Q: The target is a GNAT-family N-acetylglutamate synthase from Cyclobacteriaceae: MNSQLSLPNNSLRLINHFEPGDVGGIIALHGKHYYEEFGFGLGFEKYVARTFAEFVSQFQEGKDQVWIAKAGEDIKGCIALVHRDAQTAQLRYFITRPDYRGRGLGKQLFQLCMDHICMRGYSRAYLWTSANLTTAAGLYRKAGFQKTEERHSSSFGVAMVEQKYIWEATRR
The starting binder is a nanobody, numbered sequentially rather than by an antibody scheme: EVQLVESGGGLVQAGGSLGLSCSASGLTFSEYAMGWYRQAPGKQREFVARIESDGVTYYADTVKGRFTISRDNAKNTVYLQMNSLKPEDTAVYYCSSSLFLQDPYWGQGTLVTVSS

Computed backbone of the complex, before any changes:
Amino acid sequence: MNSQLSLPNNSLRLINHFEPGDVGGIIALHGKHYYEEFGFGLGFEKYVARTFAEFVSQFQEGKDQVWIAKAGEDIKGCIALVHRDAQTAQLRYFITRPDYRGRGLGKQLFQLCMDHICMRGYSRAYLWTSANLTTAAGLYRKAGFQKTEERHSSSFGVAMVEQKYIWEATRR
Amino acid sequence: EVQLVESGGGLVQAGGSLGLSCSASGLTFSEYAMGWYRQAPGKQREFVARIESDGVTYYADTVKGRFTISRDNAKNTVYLQMNSLKPEDTAVYYCSSSLFLQDPYWGQGTLVTVSS
């Protein structure tokens, strides 16, 4: 989907590919958001910089996908789909700016990704998240994801409860 | 490709000690949290110990004070020192590695048998 999509207030455009500056912008969005909301320091931003750059360098056209919401050149949210195998996709890098929270952006990005998962015929999808992200957990549960794993961690010096959510297609 | 290879399992008398190790390849070891899980026959796999990339450790209550997890980033190896072993510690022990918010990788397991 390479055309601008209609979003609330028409101030945002949606793209499904990377433009120059987007990789850095997504890394910065994660670094700032996680610091501001959870106290993650530069160790987390370095981690995201490495892992996201790896995802981008290994990006498989026709299998992996990204959706990025922008106001001008400013990234306001994104979500990525990682192709794991013919039956399984993983959702990653799902984030919206705090000042866009509660405006439907996260729900729209999530729905675009889920529509793509269904259209491509994946039978399973999964994601990892933190218990501290209760708003996003509601989206997952309403879409039929179920929490299947938890683990405690103190990655980057912040105590967290990491959670795995799994969705399965309702195919007979 | 990521590979985790456990070693050090075997038969030991109750009250004895045994050291396990796990060599990792195909990953940037210093960035991973490493852990040990175990599965006794007919039981679910259970958490034993975890060591974060920065050295912070966690233990299951059933092993606290008896088991010590440690890591050597230069050797890409995680260790589990098991002291004061009990028959209840008999299980296949699995090495795990994970990054924040990602699926863990698993080793093949090594059998520890503690005889009474």
Where do they meet?

A: The site spans a helical face, including target Tyr47 and Arg50, strands carrying Tyr126, Trp128, Arg151 and Glu162, and a loop from Ser154 to Phe156. The binder's CDR1 meets the helical face, CDR2 lies by the loop, and CDR3 reaches across helix and strands. All structures and binding effects here are computed, not measured.

Q: Predict the outcome of L99Q on complex formation.

A: It is predicted to be about unaffected, so the starting design remains the current lead. In CDR3, glutamine keeps leucine's contact with target Tyr47 and backbone hydrogen bond to Arg151, though binder Gln102 loses its bond to Tyr47. Position 99 apparently need not be hydrophobic.

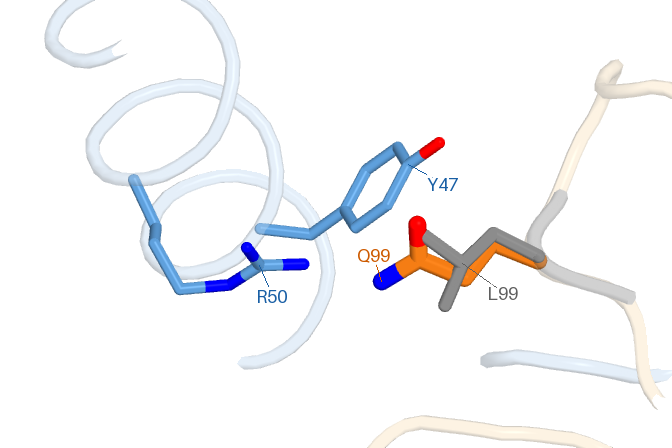
L99Q near target Tyr47 and Arg50, with the old side chain gray, the new one orange and target residues blue. Each close-up shows one of several predicted models, with close polar atoms joined by dashes; the discussion ignores those that don't recur across predictions.

Q: Does D54L raise binding?

A: It doesn't; predicted binding is roughly flat, and the lead stands. In CDR2, aspartate only grazes target Ser154 and Gly157, and leucine only grazes Phe156 and Gly157. The position seems too peripheral for added hydrophobicity to pay.

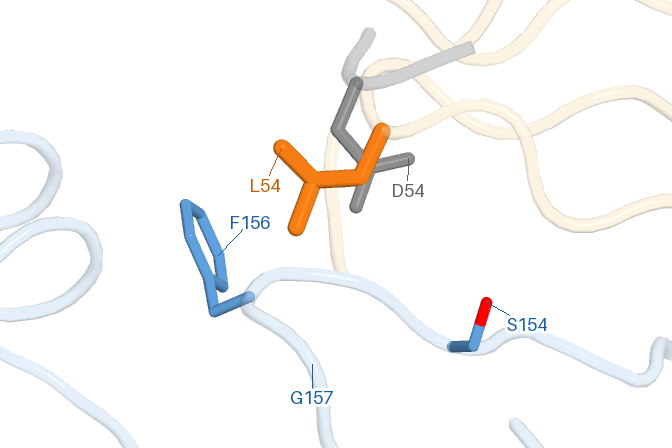
D54L near target Ser154, Phe156 and Gly157.

Q: How does E52D change affinity?

A: It is predicted to raise it, and this becomes the current lead. Glutamate in CDR2 hydrogen-bonds to the backbone of target Ser154; aspartate bonds to its side chain too. The shorter acid may let CDR2 settle closer, since binder Val56 now rests against Ser154 and binder Arg50 forms a salt bridge with target Glu162.

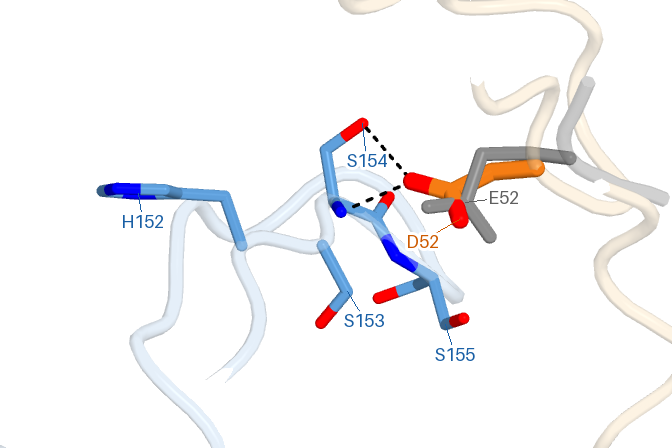
E52D beside target Ser153, Ser154 and Ser155.

Q: Up, down or flat: how does E31D+L99F+F100G+Q102E affect binding?

A: Up, by prediction, and all four are carried forward. Binder Asp31 adds a salt bridge to target Lys46 alongside that to Arg50, and Phe99 spreads over Lys46, Tyr47, Arg50 and Thr51. Gly100 gives up phenylalanine's extensive packing and bonds through its backbone to target Arg151, while binder Leu101 picks up Tyr47 and Phe156. Binder Glu102 meets Thr51, though close to the like charge of target Glu54. Glycine may let CDR3 reseat, but no one substitution can take the credit.

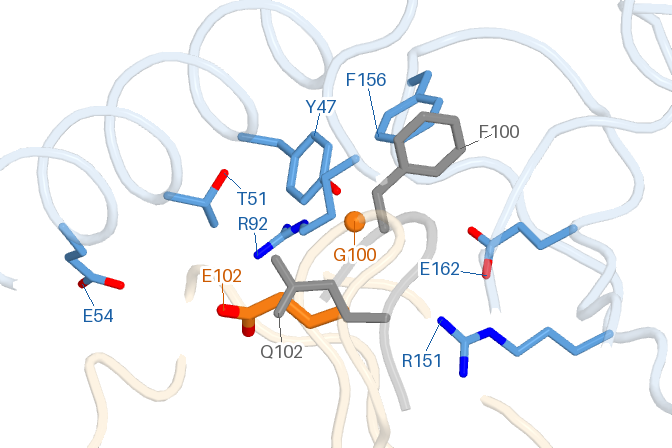
F100G and Q102E among target Tyr47, Thr51, Glu54, Arg151 and Phe156.

Q: So if I introduce R50S+E102Y, does binding go down?

A: Yes, it is predicted to drop sharply, with no reliable docking arrangement. Serine is too short for binder Arg50's links to target Glu162 and the His152 backbone, and tyrosine puts a bulky ring where Glu102 met target Thr51. Either could be responsible.

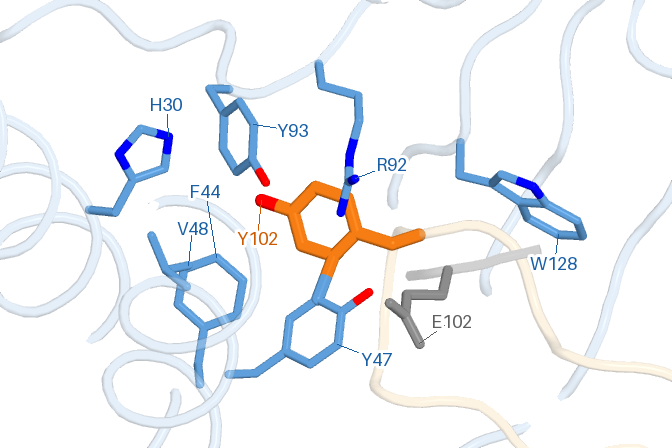
E102Y near target Phe44, Tyr47, Arg92 and Trp128.

Q: What does D54S+Y58D+S98D+F99V do to the interaction?

A: It loosens it greatly in the prediction. Binder Ser54 stays marginal, but Asp58 loses tyrosine's packing against target His152 and Ser153 and its bond to the Ser154 backbone. Binder Asp98 pairs with Arg151 but sits near the acidic Glu162, and Val99 keeps only Tyr47. Lost packing and repulsion plausibly outweigh the new salt bridge.

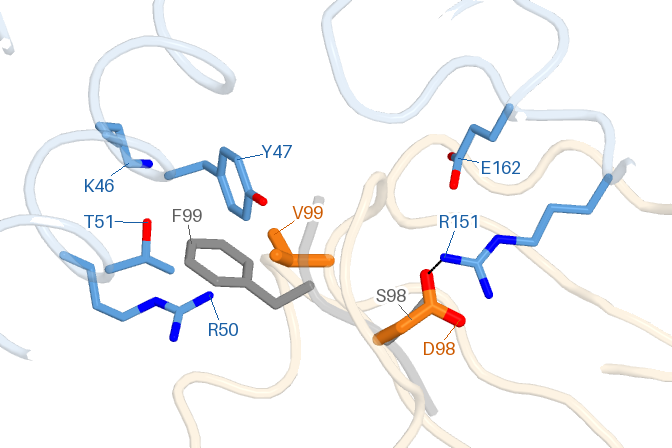
F99V and S98D near target Tyr47, Arg50, Arg151 and Glu162.

Q: What is the outlook for complex formation with G100L?

A: It is predicted to be strongly disfavoured. Leucine gains contact with target Ser155, Phe156 and Glu162, but glycine's backbone bond to Arg151 goes, and binder Phe99 leaves Lys46 and Thr51. This version of CDR3 may need glycine's small size or flexibility, although the starting loop accommodated phenylalanine.

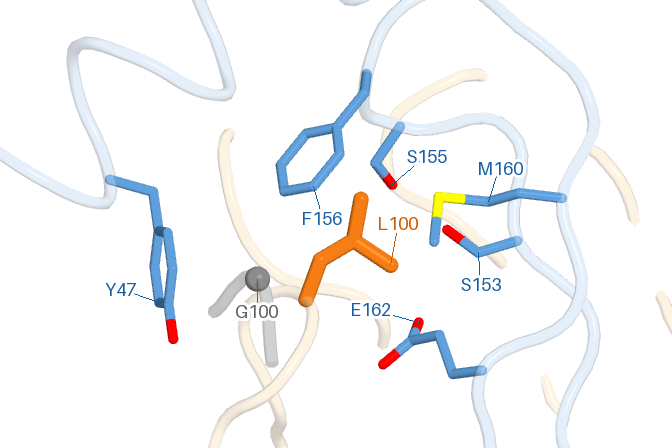
G100L beside target Ser155, Phe156 and Glu162.

Q: Does E102K+D103S raise binding?

A: It doesn't; predicted binding falls steeply, and no pose can be trusted. Lysine reverses the charge at binder position 102, which might have suited target Glu54, but the site is also rich in arginine. Serine removes the carboxylate that bonded to target Tyr126 and Trp128. The two effects can't be separated.

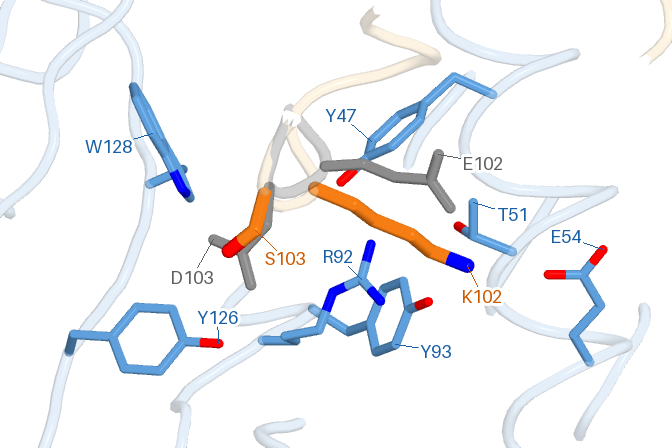
E102K and D103S laid onto the earlier design's pose, near target Glu54, Arg92, Tyr126 and Trp128.

Q: How does R50L change affinity?

A: It probably lowers it a great deal, as the prediction finds no convincing complex. Leucine would relieve the repulsion from target Arg151, but it can neither pair with Glu162 nor hydrogen-bond to the His152 backbone. Binder Arg50 thus looks like an anchor, and its loss could alone explain R50S+E102Y.

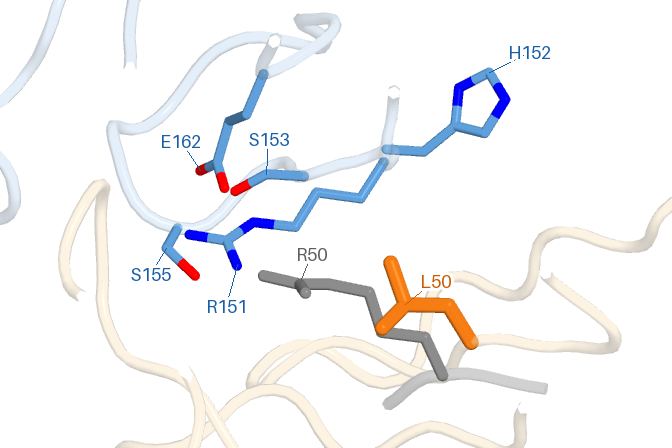
R50L near target Arg151, His152 and Glu162.

Q: Up, down or flat for L101F?

A: About flat, as modelled, so leucine stays. Phenylalanine keeps its contacts with target Tyr47, Trp128, Thr129, Phe156 and Glu162 and adds Ser130 and Met160. The pocket seems to accept a larger hydrophobe without rewarding it.

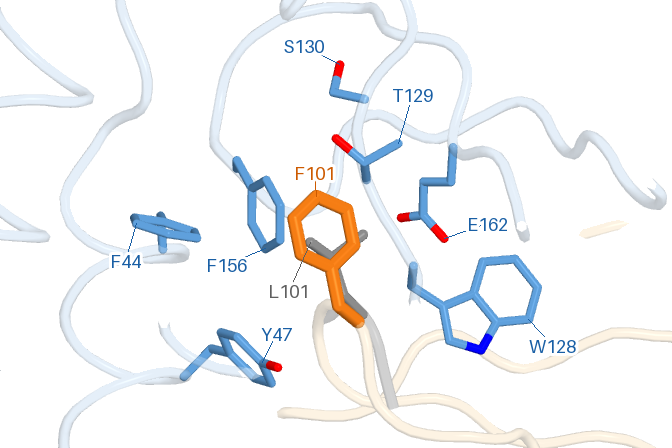
L101F among target Tyr47, Trp128, Ser130 and Phe156.

Q: If I introduce D52P+S98Y+F99L+E102R, does binding go down?

A: Yes, a large drop is predicted. Binder Pro52 cannot make aspartate's hydrogen bonds to target Ser154 and Ser155, and binder Arg50 loses its bridge to Glu162. Tyr98 gains contact with target Arg151 and His152, but Leu99 covers less of the helix, and Arg102 brings positive charge near target Arg92. The broken CDR2 network is one likely cause among several.

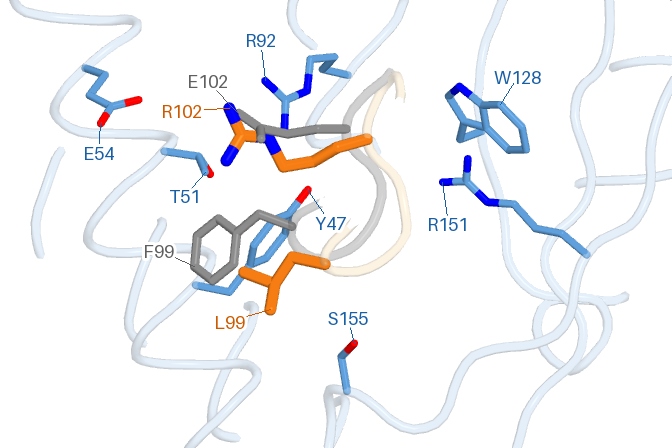
E102R and F99L near target Tyr47, Thr51, Arg92 and Ser155.

Q: What does F99L+P104S do to the interaction?

A: Nothing notable; it is expected to hold, and the lead is unchanged. On the helix, binder Leu99 keeps only target Tyr47. Ser104 hydrogen-bonds to target Arg151, which proline merely brushed, and binder Ser98 now bonds there too. Polar gains may offset the lost packing.

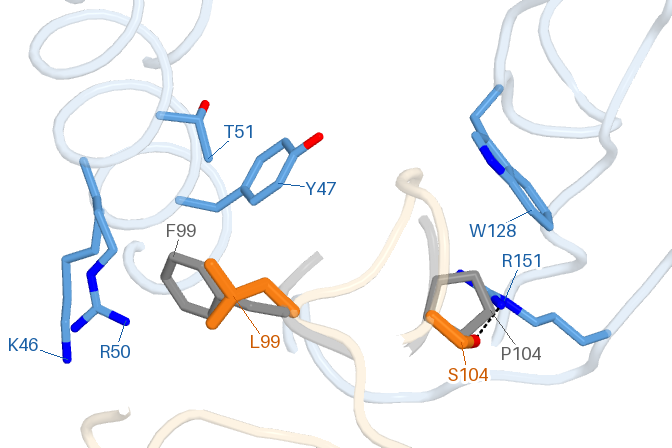
F99L and P104S near target Tyr47, Arg50, Trp128 and Arg151.

Q: Predict complex formation with F99L+G100F+E102G+D103P.

A: It is predicted to be heavily disfavoured, without a dependable pose. Leu99 was tolerated alongside Ser104, so suspicion falls on the rest. Phenylalanine restores bulk at binder position 100, glycine strips the side chain from 102, and proline stiffens the backbone while removing Asp103's bonds to target Tyr126 and Trp128.

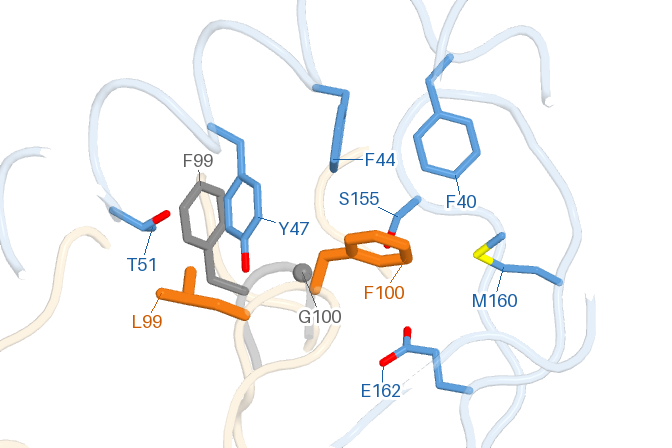
G100F and F99L near target Phe40, Phe44, Tyr47 and Met160.

Q: Does L101D raise binding?

A: It doesn't; it lowers predicted binding greatly. Aspartate finds a salt bridge with target Arg92 and hydrogen bonds to Tyr47 and Gln90, but abandons leucine's contacts with Thr129, Phe156 and Glu162. Binder Arg50 also loses Glu162. With leucine and phenylalanine both accepted, the pocket appears to need a hydrophobic filling.

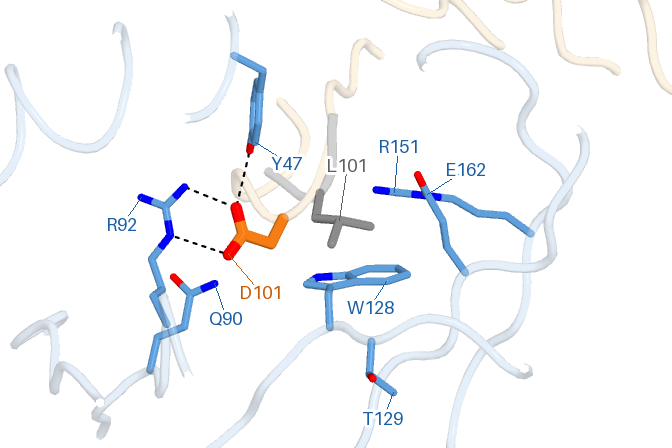
L101D near target Tyr47, Gln90, Arg92 and Trp128.

Q: How does S98E change affinity?

A: It is predicted to lower it, plainly though not drastically. Serine at the base of CDR3 scarcely reaches target Arg151, whereas glutamate forms a salt bridge with it. However, the bridges from binder Arg50 to target Glu162 and from binder Asp31 to target Arg50 disappear. The new pair may pull the binder out of register.

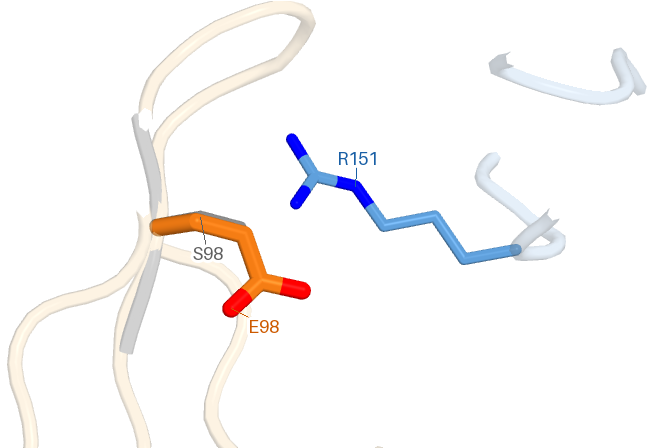
S98E beside target Arg151.

Q: Up, down or flat for S98T+F99Q?

A: Up, in the prediction, making this the current lead. Threonine, like serine, only skims target Arg151. Gln99 gives up Lys46 and Thr51 but stays against Tyr47 and hydrogen-bonds to target Arg50, which binder Tyr32 now meets as Asp31 lets go. Binder Leu101 gains backbone bonds to Tyr47 and Glu162. Glutamine at 99 was neutral earlier, so the gain may depend on Thr98 or the other accumulated substitutions.

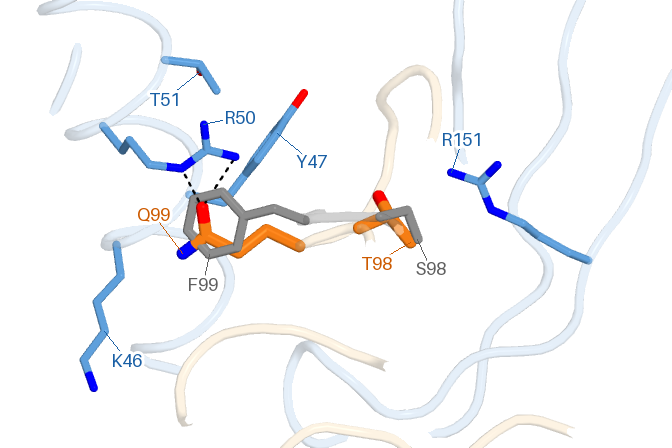
F99Q and S98T near target Tyr47, Arg50 and Arg151.

Q: Which design is best overall?

A: That one, carrying E31D+E52D+S98T+L99Q+F100G+Q102E. It has a confidently modelled interface and is predicted to bind far better than the start: EVQLVESGGGLVQAGGSLGLSCSASGLTFSDYAMGWYRQAPGKQREFVARIDSDGVTYYADTVKGRFTISRDNAKNTVYLQMNSLKPEDTAVYYCSSTQGLEDPYWGQGTLVTVSS

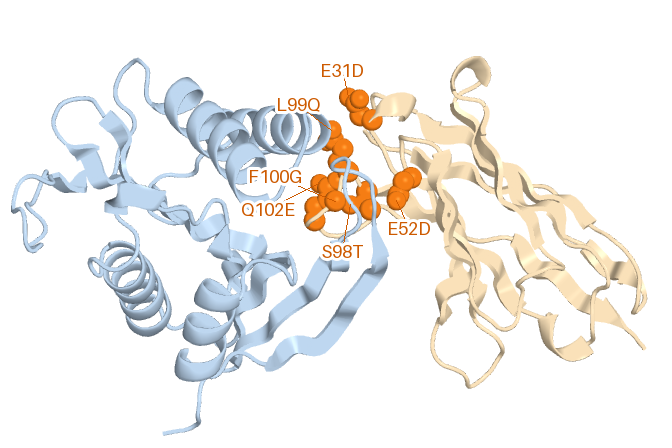
The final complex, with the target pale blue, the binder pale orange and side chains that differ from the start as orange spheres.

Q: What does this target want from a binder?

A: In CDR2, the predictions favour arginine at 50, paired with target Glu162, and the short acid Asp52, bonded to Ser154 and Ser155. Binder Tyr58 supports them against His152 and Ser153, though it was never changed alone.

In CDR3, they favour glycine at 100 and leucine or phenylalanine at 101, filling the pocket by target Tyr47, Trp128 and Phe156. In the final model, binder Glu102 pairs with target Arg50, and Asp103 bonds to Tyr126, Trp128 and Lys164; both acids look worth keeping, though they were replaced only in combinations. Position 99 is more permissive, with glutamine joining binder Tyr32 at target Arg50 while Asp31 pairs with Lys46.

The predictions argue against losing binder Arg50, adding bulk at 100 in this loop, or putting an acid at 101 or 98, where a small neutral side chain suits. A new salt bridge seems a poor trade when it displaces contacts that already hold the interface together.